How does a small protein hold on to a surface that is oily in one place and charged in the next? That is the problem posed by this site on anhydro-N-acetylmuramic acid kinase from Pasteurellaceae. Its helices and loops present aromatic and aliphatic side chains alongside carboxylates and exposed backbone, so a partner has to cover nonpolar surface without stranding polar groups away from water.

The target sequence, which may be one domain of the protein, is: MNVDQALLRRHLKQLQLNLAHLALWQAMPPQQERLVSEQPFHVDTLEPHEWLQWIFLPRMSALLDSGAELPTKIAITPYIEEAMSGMERIELLLKPLSEIEELLNDHR

We begin with this 86-residue minibinder: DIDEEELEEIFEALAEGGPFPFDEGGFILPKDPKEAAKVIKKQFKYFKKNAKKNKKKAKVLLRYYFRVKEMSKKDLKKVEKYIFGQ

Structure prediction before any mutation:
């Protein structure tokens, strides 16, 4: 499967920029204990925007930089919809995430 | 209200076929649906044991799974009762 990696990097950058625009981008990492979890989305230790910034984005960058196989059959937008329900301008997070998921799930 | 067999069937349906949460190295679902159902079942047993502390977060995750798998709200209510005793 040949994923358009340049487009994927663009969507990942847009997610980062939108997190910053929404004032959700943190300058300092959470305590190290919160970065370790056996639960999906680190739902027990991190807020959704913290998971995006400190887990998802660095992991995707590492996979791209190393040439490792990218994940398929994933769903992140439903988690953001549930966890951040009622947030103003949530579409700024959902749109780049949806575009990322489309690239990963439609390119086998 | 819900028996163990029905609950097991619901967890198997939740585990079947994808799409799944992003694999972060700490949460990994087996490819075999029956094994994956065991992982999800253990996950909610963890939240049941800690329900006072984790209720909101467990509800978010449960609703995520039901949304992704397009499972019925009727079954969602049954599982919520199992986990939280409501």
């Amino acid at each position: 499967m040949n994923v358009d990696q340049a487009l994927l990097r663009r969507h990942l950058k847009q997610l980062q920029l939108n997190l910053a625009h929404l004032a959700l981008w943190q300058a300092m990492p959470p305590q190290q204990e919160r970065l370790v979890s056996e639960q999906p989305f680190h739902v027990d230790t991190l807020e959704p925007h913290e998971w995006l910034q400190w887990i998802f984005l660095p992991r995707m960058s590492a996979l791209l930089d190393s040439g490792a196989e990218l994940p398929t059959k994933i769903a992140i937008t439903p988690y953001i919809e549930e966890a951040m329900s009622g947030m103003e301008r949530i579409e700024l997070l959902l749109k780049p995430l949806s575009e990322i998921e489309e690239l990963l799930n439609d390119h086998r | 209200d819900i028996d163990e067999e029905e609950l097991e069937e619901i967890f198997e349906a939740l585990a079947e076929g994808g799409p799944f949460p992003f694999d972060e190295g700490g949460f990994i679902l087996p490819k075999d649906p029956k094994e994956a159902a065991k992982v999800i079942k253990k996950q909610f047993k963890y939240f049941k044991k800690n329900a006072k502390k984790n209720k909101k977060k467990a509800k978010v995750l449960l609703r995520y799974y039901f949304r992704v798998k397009e499972m019925s709200k009727k079954d969602l209510k049954k599982v919520e009762k199992y986990i939280f005793g409501q």

Every effect we discuss rests on a model's assessment of a predicted interface, so structures and outcomes alike are computed, not measured. The binder meets the target with a loop and its second helix. Each trial edits the best binder so far, which we call the parent sequence.

The first trial changes glutamate 8 to aspartate, and predicted affinity is essentially unchanged. This position lies in the binder's first helix, where neither acid makes a lasting contact with the target. We keep the glutamate.

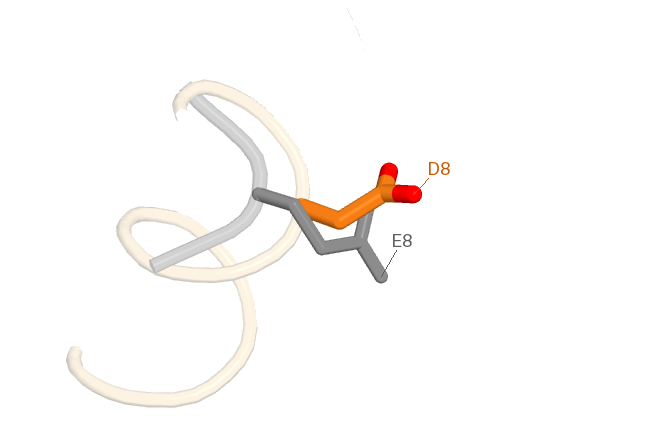
Glutamate 8 to aspartate, with the old side chain gray and the new one orange; target residues, blue in close-ups, are too distant to appear here. Only one of the repeated predictions is pictured each time, with dashes for its possible hydrogen bonds; only those that persist from model to model count as bonds in the text.

Trial 2 combines proline 21 to leucine, glutamate 24 to phenylalanine and arginine 67 to histidine, and is predicted to impair binding. In the loop, Leu21 leaves the target's Pro40 and Phe41, while Phe24 trades hydrogen bonds for the patch around target Phe56 and Met60, which binder Phe22 occupies in the parent sequence. On the helix, His67 loses the salt bridges to target Glu81 and Glu82. Either a displaced loop or the lost charge pairing could be responsible.

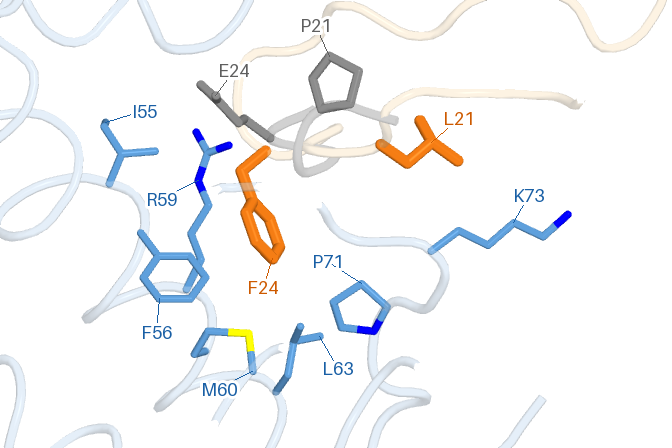
Glutamate 24 to phenylalanine and proline 21 to leucine, with target Phe56, Arg59, Met60 and Pro71.

Next come proline 19 to tryptophan, valine 60 to tryptophan and arginine 63 to tyrosine. Predicted affinity is lower. The two helix positions keep their partners, but Trp19 shifts from target Ile74 and Ala75 to Lys73, and binder Phe20 loses its backbone hydrogen bonds to target Lys73 and Ala75. The larger rings may cost more in backbone pairing than they return in packing.

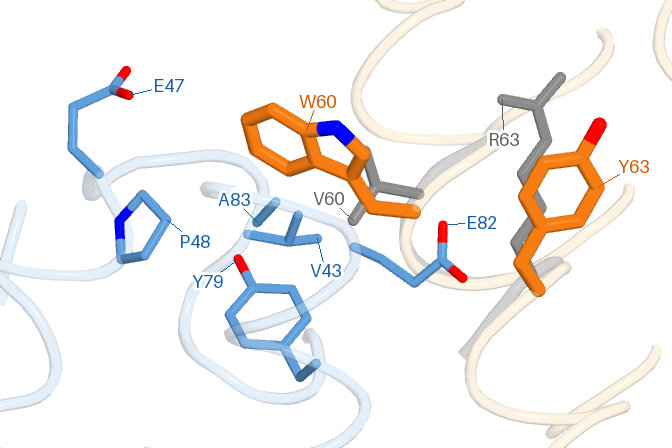
Valine 60 to tryptophan and arginine 63 to tyrosine, beside target Pro48, Tyr79, Glu82 and Ala83.

In trial 4, tyrosine 46 to glutamate is computed to be unfavorable. The tyrosine, on the second helix, rests against target Gln39, whereas glutamate finds no steady partner. Losing that packing probably matters, and a new carboxylate near target Asp44 may add repulsion.

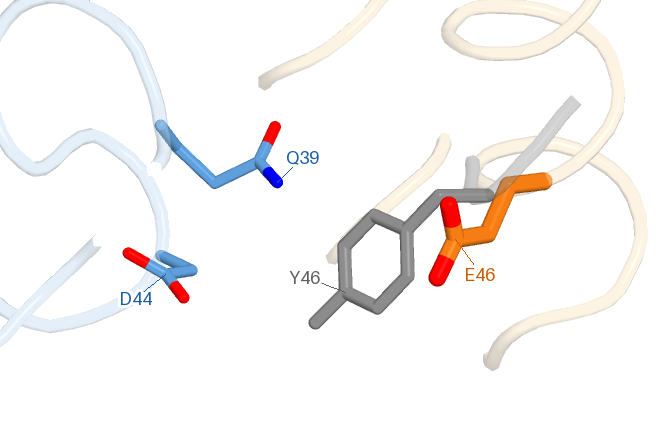
Tyrosine 46 to glutamate, with target Gln39 and Asp44.

Trial 5 changes glycine 17 to leucine, tyrosine 64 to leucine and tyrosine 65 to phenylalanine, giving what is expected to be a much weaker binder. In the parent sequence, Gly17 and Tyr65 only graze the target, but Tyr64 lies against target Phe41, Ala75, Pro78 and Tyr79 and hydrogen bonds to the Ala75 backbone. That makes its loss the natural suspect, although the variant cannot be placed reliably enough to inspect.

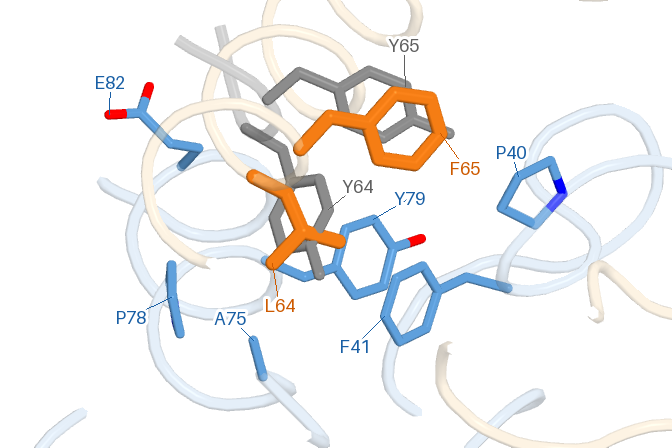
Tyrosine 64 to leucine and tyrosine 65 to phenylalanine, with target Phe41, Ala75, Pro78 and Tyr79.

On its own, tyrosine 64 to valine is predicted to destabilize the complex. Valine touches target Pro78, Tyr79 and Glu82, but it does not reach Phe41 and has no hydroxyl to offer the Ala75 backbone. We can infer that this spot suits a long aromatic side chain with a polar tip.

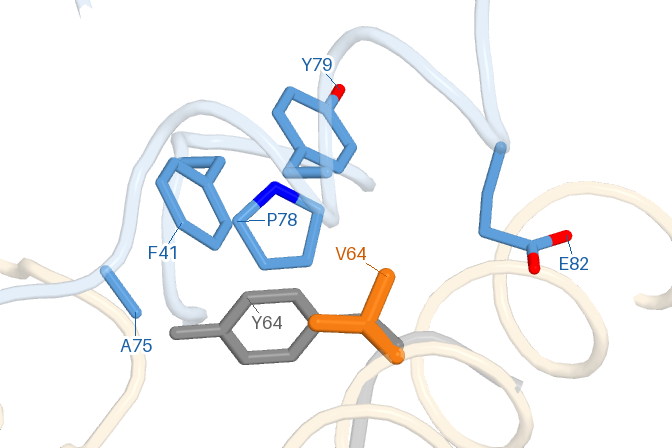
Tyrosine 64 to valine, among target Phe41, Ala75, Pro78, Tyr79 and Glu82.

Trial 7 takes glutamate 24 to lysine, and predicted affinity falls. The loop glutamate hydrogen bonds to the target's His42, Trp51 and Phe41 backbone, while lysine holds on to nothing. The lost bonds may contribute, but so may the lysine itself, which brings positive charge into the neighborhood of target Arg59.

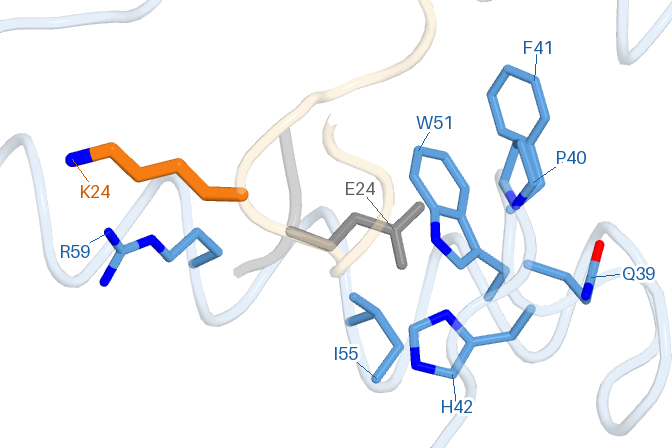
Glutamate 24 to lysine, near target Phe41, His42, Trp51 and Arg59.

Together, phenylalanine 20 to glutamine, lysine 57 to valine and leucine 61 to isoleucine are predicted to impair binding severely. In the parent sequence, Phe20 pairs with the target backbone, Lys57 engages target Val43 and Asp44, and Leu61 covers target Pro40. Loop and helix are thus altered at once, and with no trustworthy geometry for the variant we cannot divide the blame.

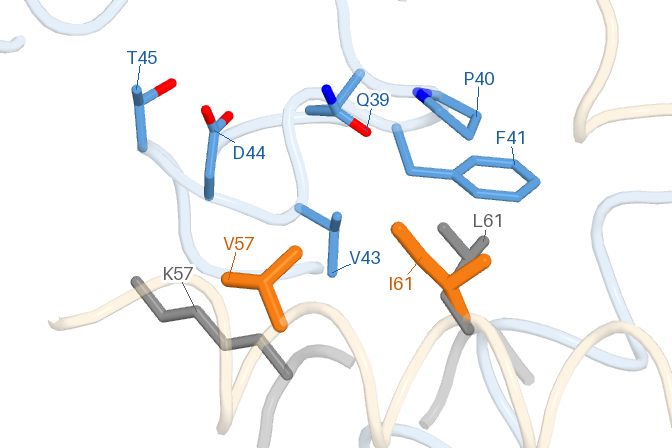
Lysine 57 to valine and leucine 61 to isoleucine, laid onto the parent sequence's pose beside target Pro40, Val43 and Asp44.

Trial 9 brings glutamate 16 to lysine, aspartate 23 to proline and glutamate 24 to glycine, and predicted affinity is higher. Position 16 has no steady contact before or after. Pro23 now meets target Pro71, and binder Phe22 adds target Ile74, even as Gly24 gives up the glutamate's hydrogen bonds. Those bonds are therefore dispensable in this setting. Perhaps rigid proline beside flexible glycine shapes the loop well, but no edit is isolated. All three enter the parent sequence.

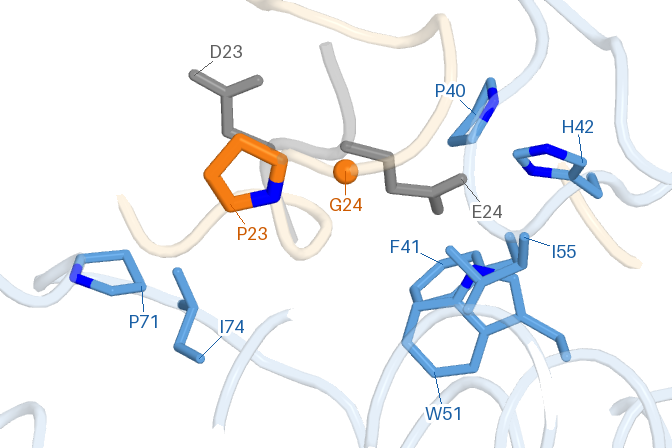
Glutamate 24 to glycine and aspartate 23 to proline, with target His42, Trp51, Pro71 and Ile74.

In trial 10, phenylalanine 22 to aspartate is computed to be highly unfavorable. The ring sits in a largely hydrophobic pocket lined by target Trp51, Phe56, Arg59, Met60, Pro71, Ile74 and Ile76. Aspartate only skims the target, binder Pro23 moves onto target Trp51 and Phe56, and binder Pro19 and Phe20 lose contacts. The loop seems to rearrange to avoid burying a charge.

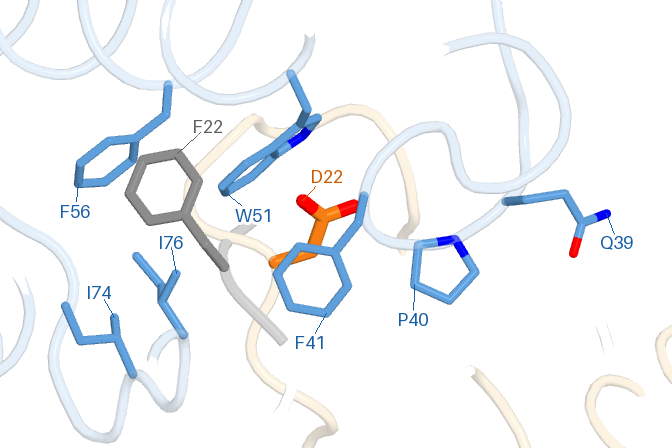
Phenylalanine 22 to aspartate, with target Trp51, Phe56, Ile74 and Ile76.

We then try phenylalanine 22 to histidine, glycine 25 to leucine and arginine 63 to alanine. Predicted affinity is far lower. The more polar His22 disengages, and Leu25 takes over target Phe56, Met60 and Pro71, while Ala63 still touches target Glu82. Other loop contacts disappear too, suggesting that filling the pocket from a different position pulls the loop out of register.

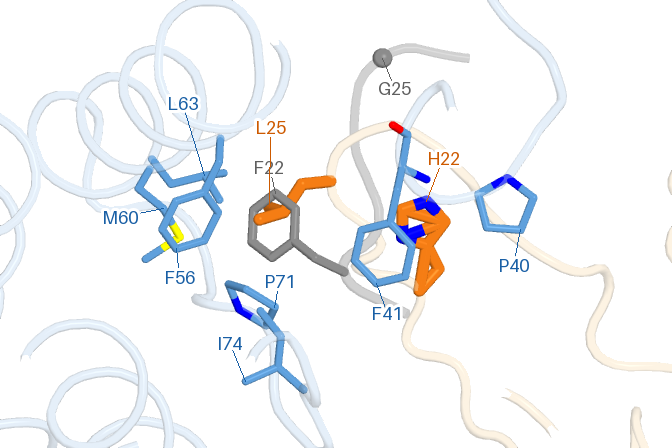
Phenylalanine 22 to histidine and glycine 25 to leucine, with target Phe56, Met60 and Pro71.

Trial 12, with leucine 61 to lysine, arginine 63 to lysine and arginine 67 to tyrosine, is predicted to destabilize the complex greatly. No dependable arrangement emerges, so we reason from the old contacts of the second helix. A charge replaces the leucine lying on target Pro40, and tyrosine cannot reproduce the salt bridges to target Glu81 and Glu82. Either change could be costly.

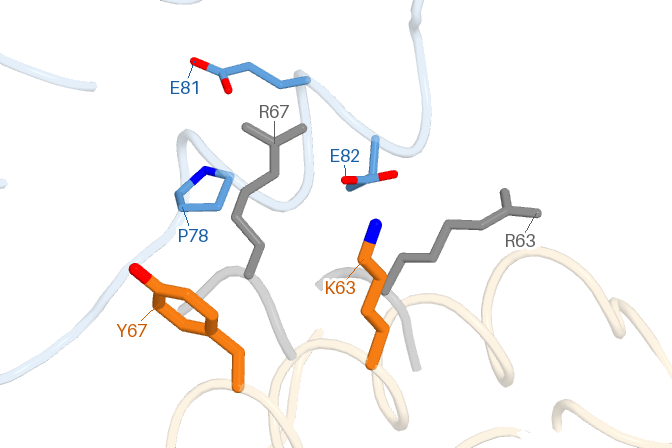
Arginine 67 to tyrosine and arginine 63 to lysine, laid onto the parent sequence's pose near target Pro78, Glu81 and Glu82.

With glycine 24 to isoleucine, glutamine 43 to valine and valine 60 to isoleucine, we expect a weaker binder. Ile24 gains packing against target Ile55 and Arg59, and Ile60 keeps the valine's partners. Meanwhile Val43 loses target Gln39, and binder Lys57 stops packing against target Asp44. Added nonpolar contact apparently does not guarantee a gain.

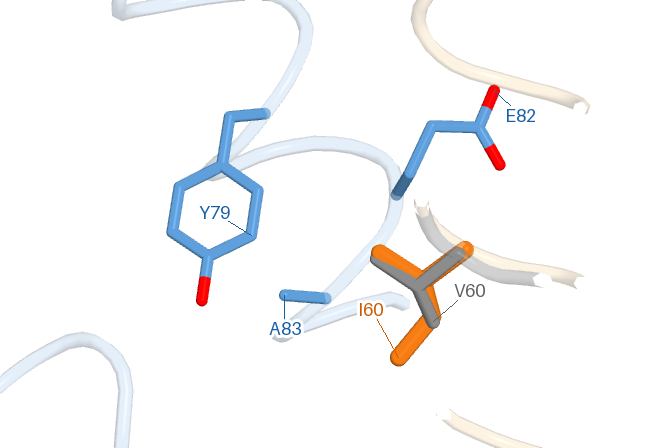
Valine 60 to isoleucine, against target Tyr79, Glu82 and Ala83.

Trial 14 changes proline 23 to aspartate, phenylalanine 27 to tyrosine and valine 60 to threonine, and predicted affinity drops sharply. Asp23 lets go of target Pro71, and Tyr27 keeps target Pro40 but loses Gln39. Thr60 still meets target Tyr79, Glu82 and Ala83. Each edit adds polarity at a packing position, so the cost of shedding water may explain more than these modest contact changes do.

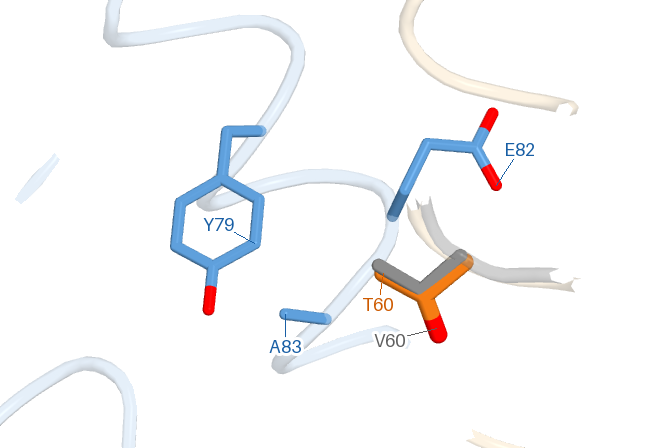
Valine 60 to threonine, against target Tyr79, Glu82 and Ala83.

Changing proline 19 to lysine leaves predicted binding about where it was. Both residues lie along target Lys73, Ile74 and Ala75, so the methylenes of lysine may stand in for the proline ring at this point in the loop. The parent sequence retains proline.

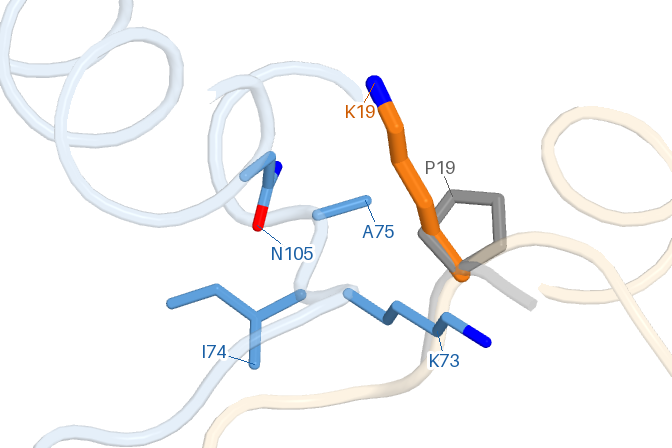
Proline 19 to lysine, alongside target Lys73, Ile74 and Ala75.

In trial 16, glutamine 43 to threonine is predicted to improve binding. On the second helix, glutamine leans on target Gln39 and Pro40, whereas threonine packs against Gln39 and also hydrogen bonds to it. Binder Phe47 loses its own contact with that residue. The similarly shaped valine, tried alongside other edits, makes no such bond, which points to the hydroxyl as the likely advantage. We carry Thr43 forward.

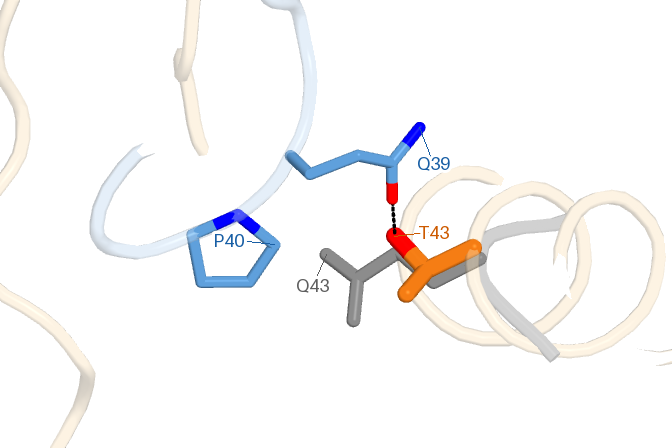
Glutamine 43 to threonine, with target Gln39 and Pro40.

Trial 17 joins proline 19 to lysine, phenylalanine 27 to leucine and lysine 31 to aspartate, and the set is computed to be unfavorable. Lys19 keeps the contacts it makes in its earlier, neutral trial, and position 31 has no steady partner either way. Leu27 holds target Pro40 but loses Gln39, making the missing ring a plausible, though unproven, cause.

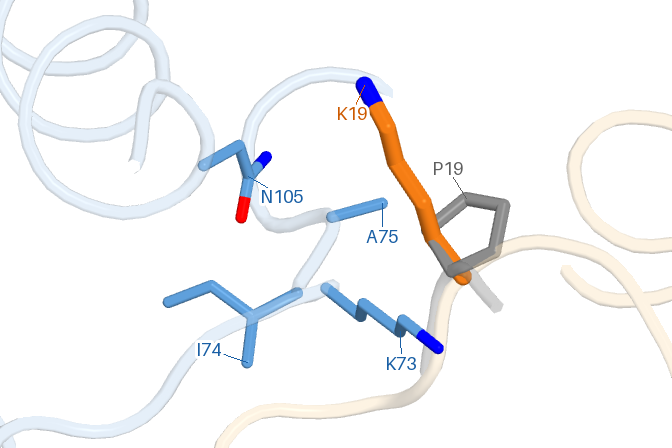
Proline 19 to lysine, with target Lys73, Ile74, Ala75 and Asn105.

For glycine 26 to lysine, predicted affinity is lower. The loop's backbone hydrogen bond to target Ser37 survives, and lysine adds packing against target Val36 and Glu38, so the contacts do not explain the result. Possibly the loop needs a conformation that glycine adopts more easily.

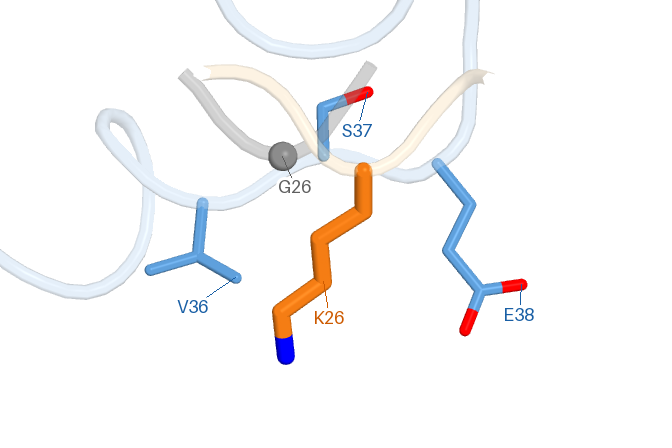
Glycine 26 to lysine, beside target Val36, Ser37 and Glu38.

Trial 19 changes alanine 51 to arginine and is computed to be neutral. Although this position is on the second helix, neither side chain engages the target steadily, and we leave the alanine in place.

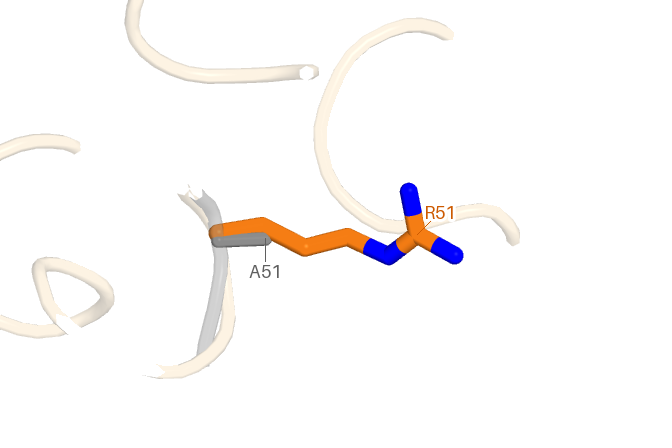
Alanine 51 to arginine, with no target residue near enough to be drawn.

The best design overall thus carries glutamate 16 to lysine, aspartate 23 to proline, glutamate 24 to glycine and glutamine 43 to threonine. It is expected to be a much stronger binder than the starting design, and its interface is modelled with confidence.

Its sequence is: DIDEEELEEIFEALAKGGPFPFPGGGFILPKDPKEAAKVIKKTFKYFKKNAKKNKKKAKVLLRYYFRVKEMSKKDLKKVEKYIFGQ

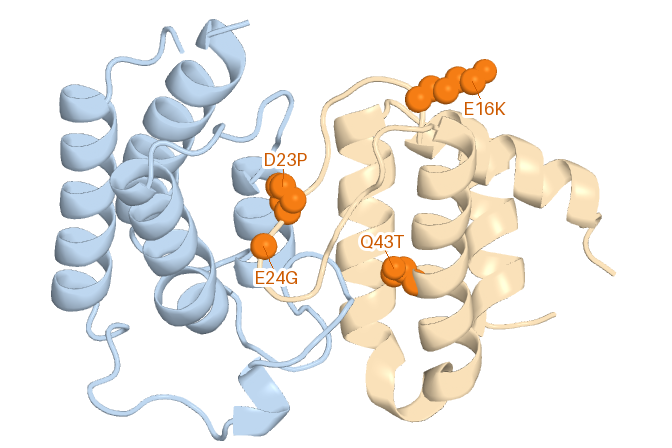
The final complex, with the target pale blue, the binder pale orange and the side chains that differ from the start as orange spheres.

So what does this target want? In the binder's loop, the predictions favor a nonpolar aromatic ring at position 22, seated among target Trp51, Phe56 and Met60, with backbone pairing on either side through binder positions 20 and 26. They favor proline and glycine at 23 and 24, though these arrive as part of a group, along with glycine at 26 and probably phenylalanine at 27.

On the second helix, they favor a small hydrogen-bonding side chain at 43 and tyrosine at 46, both facing target Gln39, and a tyrosine at 64 that reaches the backbone of target Ala75. Combined edits suggest, less directly, keeping lysine at 57, aliphatic side chains at 60 and 61, and arginine at 67 opposite target Glu81 and Glu82. The predictions argue against polar replacements at 22, lysine at 24 or 26, an acid at 46, a small aliphatic residue at 64, and added bulk that gains contacts at the expense of the loop's backbone hydrogen bonds.